# Shaping a minibinder for a Bacteroides SWIM-type domain-containing protein

The target is a SWIM-type domain-containing protein from Bacteroides, and the sequence here may be just one domain of it.

Target sequence: MNTEFDYSLVPDNYVHCFNADCRHGENCLHRLVALHAPKEAVVLRCINPVAYPRKTDTCPHFRPTTKIRLAWGISALCNEVPYGIATRLLSKIRQSFSKPTYYRILHQERPLYVEEQKMIADLFARSGAEGQPIYDRYTEDYDWTD

Starting sequence of the 90-residue helical minibinder: GFTLHELKQIARHAQQMYNEMAANGASAEEARLVIRIVERLIRAIQQAIRAVKKGSKSARNRRKLRQLKELLRKAKELLRKLKAMLRALQ

A model of the two together, with the target as the first chain:
């Protein structure tokens, strides 16, 4: 009932942390994945126990369990923007990504992360577009980066 | 190519779109969009499977292959459901 965590989404070689004494453990993604590791994950990459930070120290490995909003699809992105501005804006957005990355975004094979959404919002503001970027869909997930 | 994590992310996204359309109704255009996404996903999974089969026969690669094959089966089932939905909308 309360096991909404889907371990199958954990990236290969994601670091697990078994430090039961960590004061931030309830909010650390490395700890969360360790708590949900199935028996089939016989060999795990983990934080070396002898390198655990002292309880009063800031952990250099900490990753929050706060979910981030991922945006999917840019087909309607400029629908409410005057098309003169929209043309320039879409050109700048395309130039902000490598060609392969842009087409993955366009085909909904890759979401836009928070920093990418902010970058596009800044482009909207600089171009004089009113309102915020509107993406086709949004999902929430853990931040699996680094 | 796509990592296993990236393929699972696309599959989760496509499944969520299907669930919303099934619950709330959809247009034929929406159904066609998701069908295209899932068809691309299936091709990407098949490419990943071929790449793993050409690599070493390690225990890690055997686990990856099992996960990819299961993902492929689920994606094909999703595609079948989407095509049935599209037929009902036409």
């Amino acid at each position: 009932m309360n096991t909404e965590f889907d371990y199958s989404l954990v990236p290969d070689n994601y670091v697990h942390c078994f430090n039961a004494d960590c004061r931030h453990g309830e909010n650390c993604l490395h700890r969360l994945v360790a708590l949900h590791a199935p028996k089939e994950a016989v060999v795990l990459r983990c934080i070396n126990p002898v390198a655990y930070p002292r309880k009063t120290d800031t952990c250099p490995h900490f990753r929050p369990t706060t979910k981030i909003r991922l945006a999917w699809g840019i087909s309607a992105l400029c629908n409410e923007v005057p098309y003169g501005i929209a043309t320039r804006l879409l050109s700048k957005i395309r130039q902000s990504f490598s060609k392969p990355t842009y087409y993955r975004i366009l085909h909904q094979e890759r979401p836009l992360y928070v920093e990418e959404q902010k970058m596009i919002a800044d482009l909207f503001a600089r171009s004089g577009a009113e309102g915020q970027p509107i993406y086709d869909r949004y999902t929430e997930d853990y931040d699996w980066t680094d | 190519g796509f990592t296993l994590h990236e393929l699972k992310q696309i599959a989760r996204h496509a499944q969520q779109m299907y669930n919303e359309m099934a619950a709330n109704g959809a247009s034929a255009e929406e159904a066609r969009l998701v069908i295209r996404i899932v068809e691309r996903l299936i091709r990407a999974i098949q490419q990943a499977i071929r790449a793993v089969k050409k690599g070493s026969k390690s225990a890690r690669n055997r686990r990856k292959l099992r996960q990819l094959k299961e993902l492929l089966r689920k994606a094909k089932e999703l595609l079948r459901k989407l095509k049935a939905m599209l037929r009902a909308l036409q």

The site on the target combines helix residues S8, L9, R104 and H107, strand residues W72, R137, T139, E140 and D141, and loop residues V10, P11, Q108, E109, Y113 and W144.

All structures and outcomes here are computed predictions, untested by experiment. Each design is made from, and compared with, the best one so far, called the reference.

## Helix 1 and its surroundings

What does Q9E/I10N, in helix 1, do to the starting binder?

Prediction: The modelled interface deteriorates sharply. In the reference, binder Q9 rests against target W72 and P111, and binder I10 against target E109. The mutant cannot be placed reliably. Adding a charge and removing a hydrophobic side chain could each disturb this packing, and their effects cannot be separated.

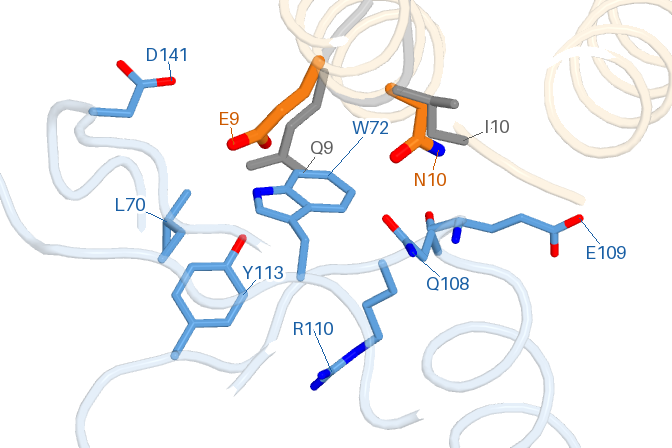
Q9E/I10N overlaid on the reference pose near target W72, Q108 and E109, with old side chains gray, new ones orange and target residues blue. Each close-up shows one of several predicted models, with close polar atoms joined by dashes; the text follows the consensus of the predictions, so the two can differ.

How does R36K/K53E, in helix 2, compare?

Prediction: The predicted effect is neutral, and the reference stays. Neither position holds a lasting contact with the target before or after, which probably explains why even a charge reversal is tolerated. Binder R40 gains a hydrogen bond to target H107 without evident benefit.

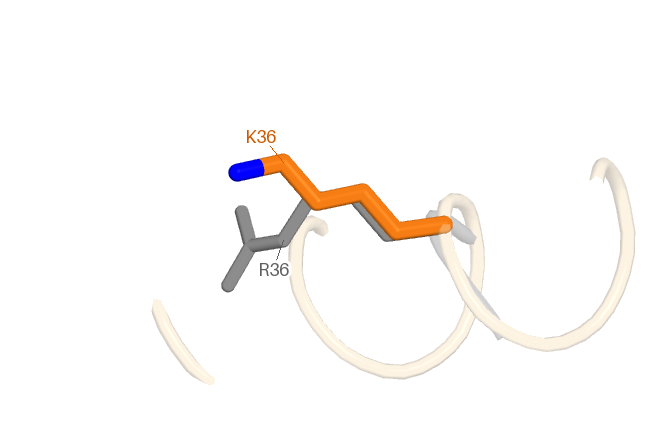
R36K, with no target residue near enough to show.

What follows from R12Q in helix 1?

Prediction: This design is far less likely to bind, by the model. Binder R12 lies against target L9 and forms a salt bridge with target D141, whereas glutamine only grazes both. Arginine's length and positive charge seem to let it serve a hydrophobic and an acidic neighbour at once.

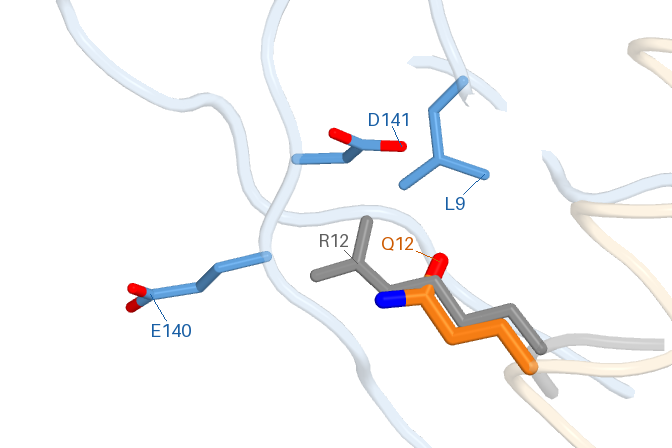
R12Q beside target L9, E140 and D141.

One helical turn earlier, what does K8A do?

Prediction: It is predicted to destabilize the complex severely. Binder K8 donates a hydrogen bond to the backbone of target S8. Alanine has no side-chain donor and merely brushes target S8 and L9. The binder also shifts, suggesting that lysine helps hold helix 1 in position.

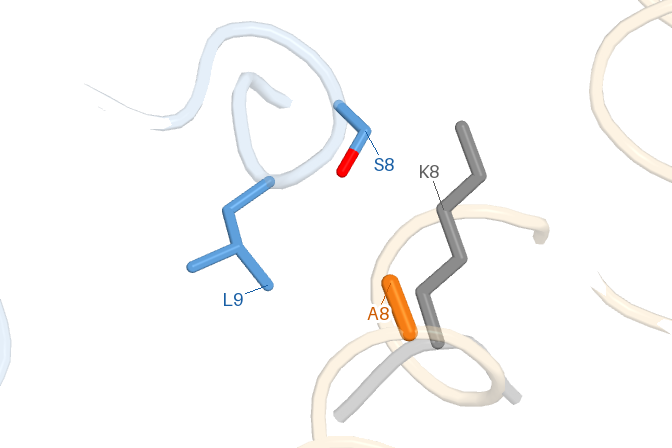
K8A next to target S8 and L9.

## Helix 1 opposite the target's strands

How does exchanging one ring for another, in H13F, turn out?

Prediction: The predicted effect is strongly negative. Binder H13 sits against target W72 and R137 and hydrogen-bonds to target Q108. With phenylalanine, no dependable arrangement of the complex emerges. Its ring lacks histidine's nitrogens and is somewhat larger, so the spot may need a compact ring that can hydrogen-bond.

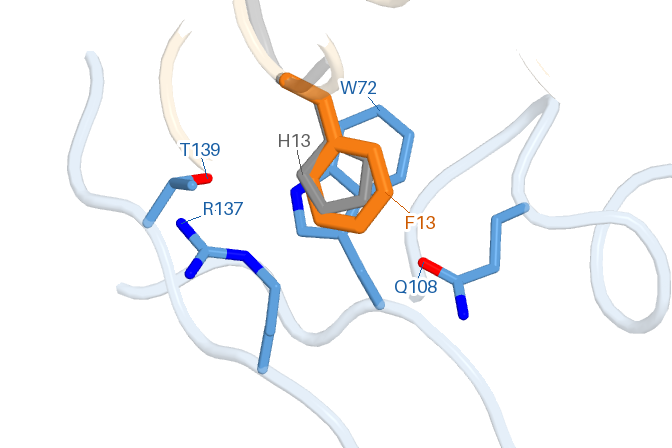
H13F superimposed on the reference pose among target W72, Q108, R137 and T139.

What happens when that mutation is paired with one in the N-terminal loop, as F2L/H13F?

Prediction: The pair is predicted to diminish binding greatly. In the reference, binder F2 leans on target R104 and E109, complementing the contacts of binder H13. The mutant's placement is uncertain. Since H13F alone causes a large setback, this design says little about leucine at position 2.

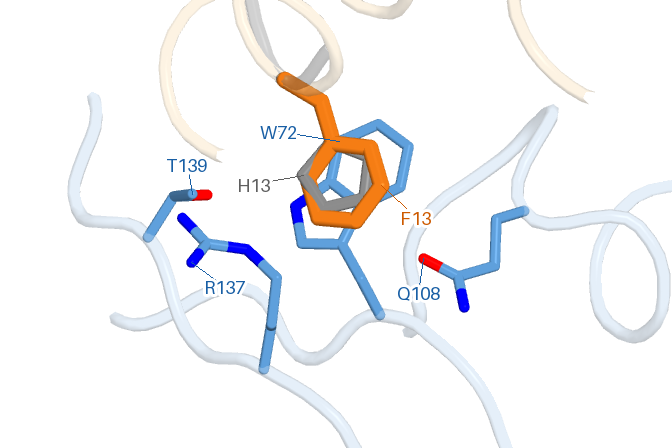
H13F from the double mutant, set on the reference pose by target W72, Q108 and R137.

What is the effect of R12G?

Prediction: The modelled interface becomes much worse. Glycine has no side chain to take over arginine's contacts with target L9 and D141, and the binder finds no convincing position. Glycine may also loosen the helix, although R12Q suggests that losing arginine is costly enough.

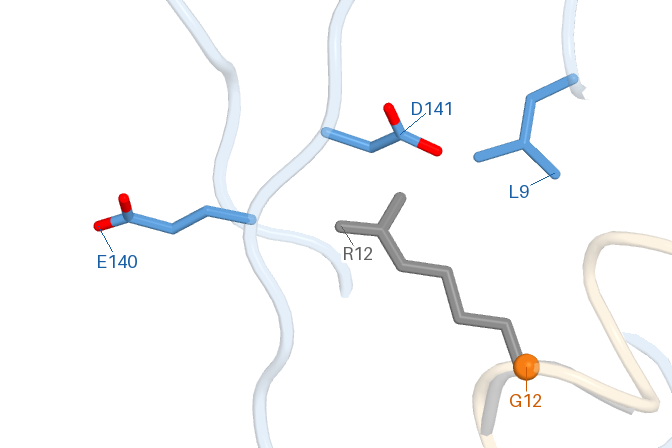
R12G laid over the reference pose near target L9, E140 and D141.

How does the helix 1 pair E6S/R12H fare?

Prediction: By the model, binding is much less likely. The reference has salt bridges from binder E6 to target R104 and from binder R12 to target D141, while the mutant has no trustworthy pose. Serine and histidine, shorter and largely uncharged, probably sustain neither bridge. The cost of E6S alone remains unknown.

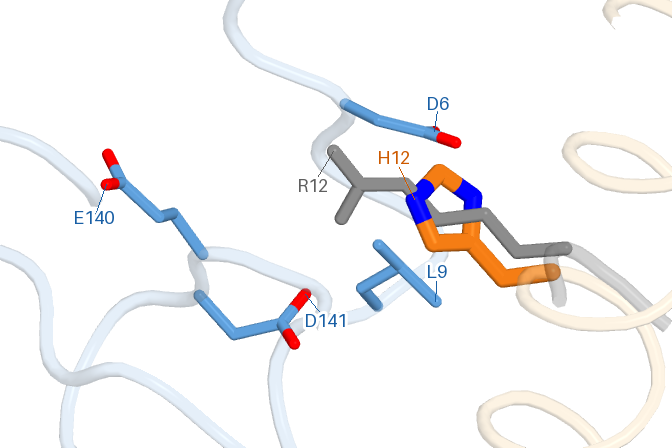
R12H with target D6, L9, E140 and D141.

## The ends of helix 1 and neighbouring helix 2

Near the start of helix 1, what does H5W change?

Prediction: The modelled interface improves, and this design becomes the reference. Like histidine, binder W5 hydrogen-bonds to the backbone of target L9 and nestles against target P11 and W144. Tryptophan keeps a ring NH while offering a broader surface, which plausibly fills this patch better. The hydrogen bond from binder R40 to target H107 also appears, but it brought no evident gain in R36K/K53E.

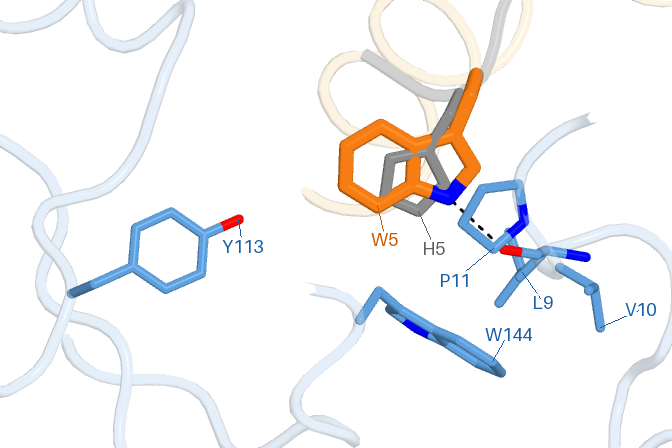
H5W amid target L9, V10, P11, Y113 and W144.

With W5 carried forward, what does G1D/E20D do?

Prediction: Expected binding is about the same, and the pair is not kept. Binder residue 1 hydrogen-bonds to target R104 through its backbone, which aspartate does just as glycine did. Binder D20, though shorter than glutamate, preserves the salt bridge with target R137. Binder R40 loses its hydrogen bond to target H107 at no apparent cost.

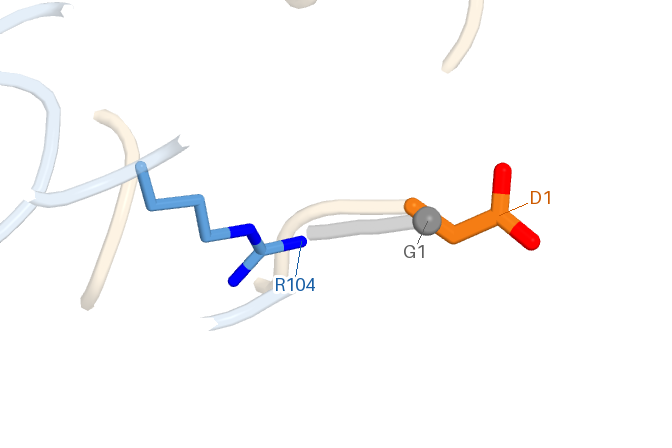
G1D alongside target R104.

What comes of A28I in helix 2?

Prediction: The modelled interface is essentially unchanged, so the reference stands. Neither alanine nor isoleucine engages the target consistently, and the added hydrophobic bulk presumably has no target surface to cover.

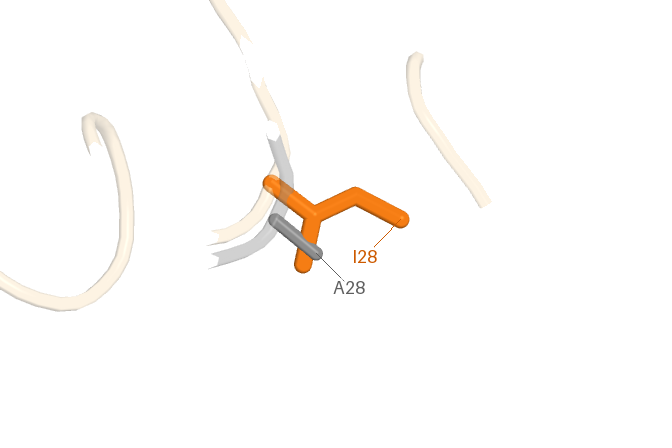
A28I, with no target residue in drawing range.

Further along helix 2, how does L33V/V34A compare?

Prediction: The pair is predicted to stabilize the complex and joins H5W in the new reference. Binder residue 33 only skims target Q108 as either leucine or valine, and residue 34 has no persistent target contact in either form. The contacts do not explain the gain, and neither mutation can be credited alone.

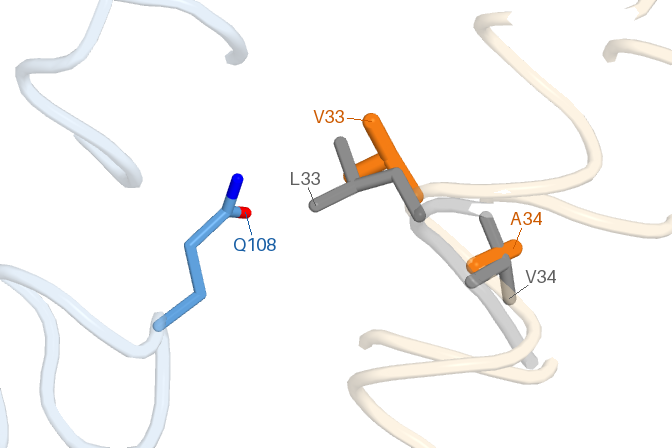
L33V/V34A near target Q108.

Toward the far end of helix 1, what does M17D/E20W do?

Prediction: A large loss of binding is predicted. In the reference, binder M17 lies against target R137 while binder E20 pairs with its charge. The mutant has no well-defined placement. Tryptophan cannot form that salt bridge, and aspartate probably replaces methionine's packing poorly, but either mutation could be responsible.

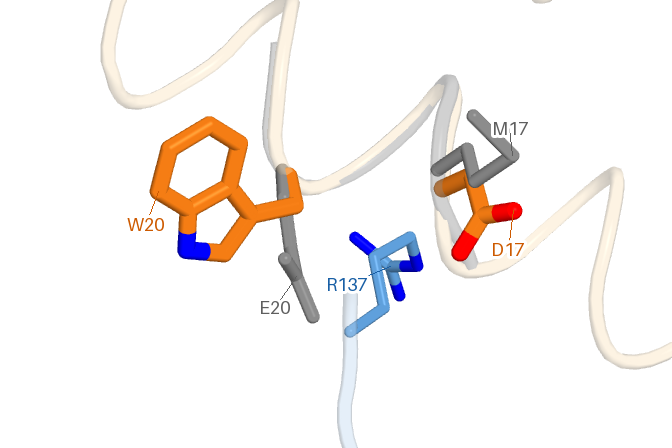
M17D/E20W mapped onto the reference pose around target R137.

## Along the target's loops and the rim of the site

What is the result of R40T in helix 2?

Prediction: The modelled interface deteriorates badly. Binder R40 both rests on and hydrogen-bonds to target H107, whereas threonine meets target E109 instead. Binder G1 and E6 lose their links to target R104, and binder F2 leaves target E109. New contacts from binder W5, K8 and Q9 to target Y113, L9 and D141, respectively, do not compensate. Arginine's reach may keep this side of the interface aligned.

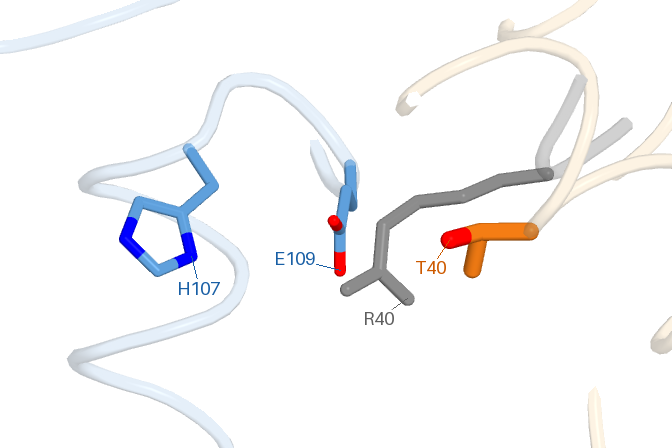
R40T with target H107 and E109.

Back at binder position 5, how does W5L fare?

Prediction: It is predicted to diminish binding sharply. Leucine still touches target W144 but gives up target P11 and the hydrogen bond to the backbone of target L9. Added contacts from binder K8 to target S8 and L9, and from binder R60 to target N13, do not offset this. Both histidine and tryptophan do better, suggesting that a ring with an NH matters more than hydrophobicity alone.

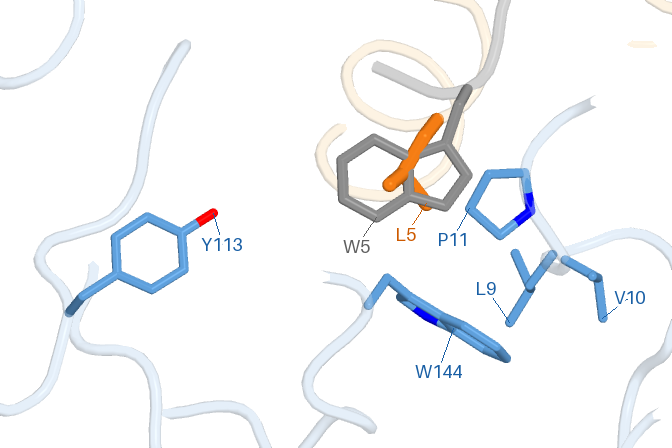
W5L facing target L9, P11, Y113 and W144.

What happens with F2E in the N-terminal loop?

Prediction: The predicted effect is large and negative. Binder F2 lies across target R104 and E109. Glutamate makes a salt bridge with the first but sits close to the negative charge of the second. Binder G1 also loses its hydrogen bond to target R104, while binder R40 picks up contact with target E109. Repulsion and lost aromatic packing probably outweigh the new bridge.

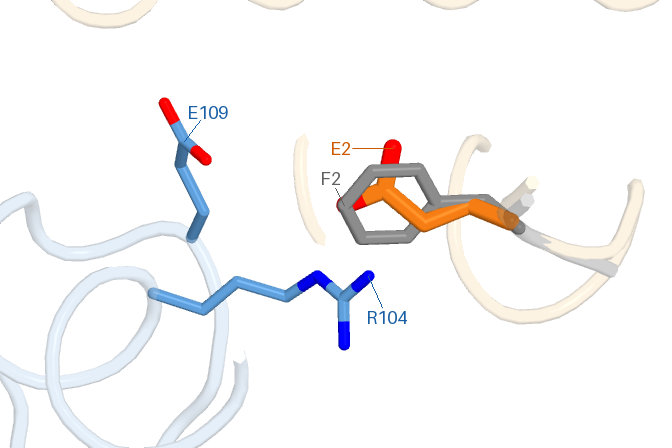
F2E beside target R104 and E109.

What does Q16A do in helix 1?

Prediction: The design is about as likely to bind as the reference, by the model, and is not adopted. Binder Q16 has only glancing contact with target R137 and T139, and alanine has none that lasts. Glutamine apparently contributes little, despite bordering the interface.

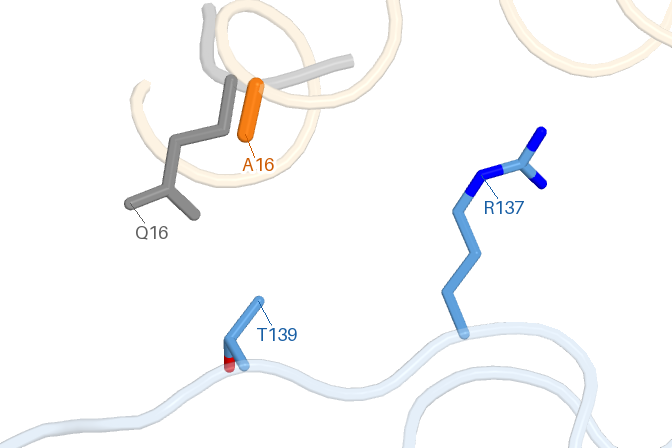
Q16A near target R137 and T139.

How does the charge reversal R60E, in helix 3, turn out?

Prediction: Predicted binding holds level, and the reference is retained. Binder R60 forms a salt bridge with target D12 in the starting design, but has no stable target contact in the current reference. Glutamate has none either, so that early bridge appears dispensable.

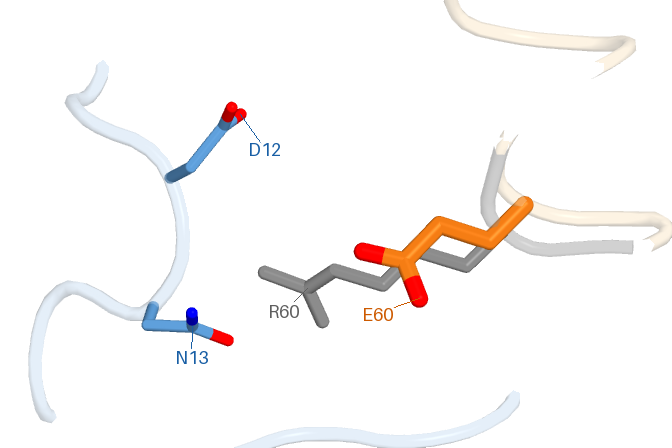
R60E with target D12 and N13.

## The whole interface

The best design overall is H5W/L33V/V34A. By the model, it is far more likely to bind than the starting design, and its interface is predicted with confidence.

Final sequence: GFTLWELKQIARHAQQMYNEMAANGASAEEARVAIRIVERLIRAIQQAIRAVKKGSKSARNRRKLRQLKELLRKAKELLRKLKAMLRALQ

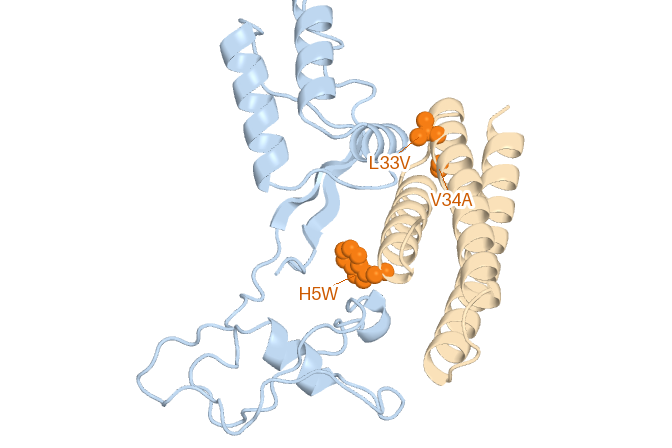
The final complex, with the target pale blue, the binder pale orange and the H5W/L33V/V34A side chains as orange spheres.

The predictions favor an interface carried mainly by helix 1, with side chains that combine packing and polar bonding. These are tryptophan at binder position 5 for target L9, P11 and W144, arginine at 12 for target L9 and D141, and histidine at 13 for target W72, Q108 and R137. They also favor lysine at binder position 8 for the backbone of target S8, phenylalanine at 2 across target R104 and E109, and arginine at 40 against target H107.

Evidence from paired mutations is less direct. It supports keeping binder E6, Q9, I10 and M17, an acidic residue at 20, and the smaller V33 and A34 together.

The predictions argue against shortening the basic side chains at binder positions 8, 12 and 40, replacing the hydrogen-bonding rings at 5 and 13 with purely hydrophobic groups, or placing an acid at position 2, beside target E109.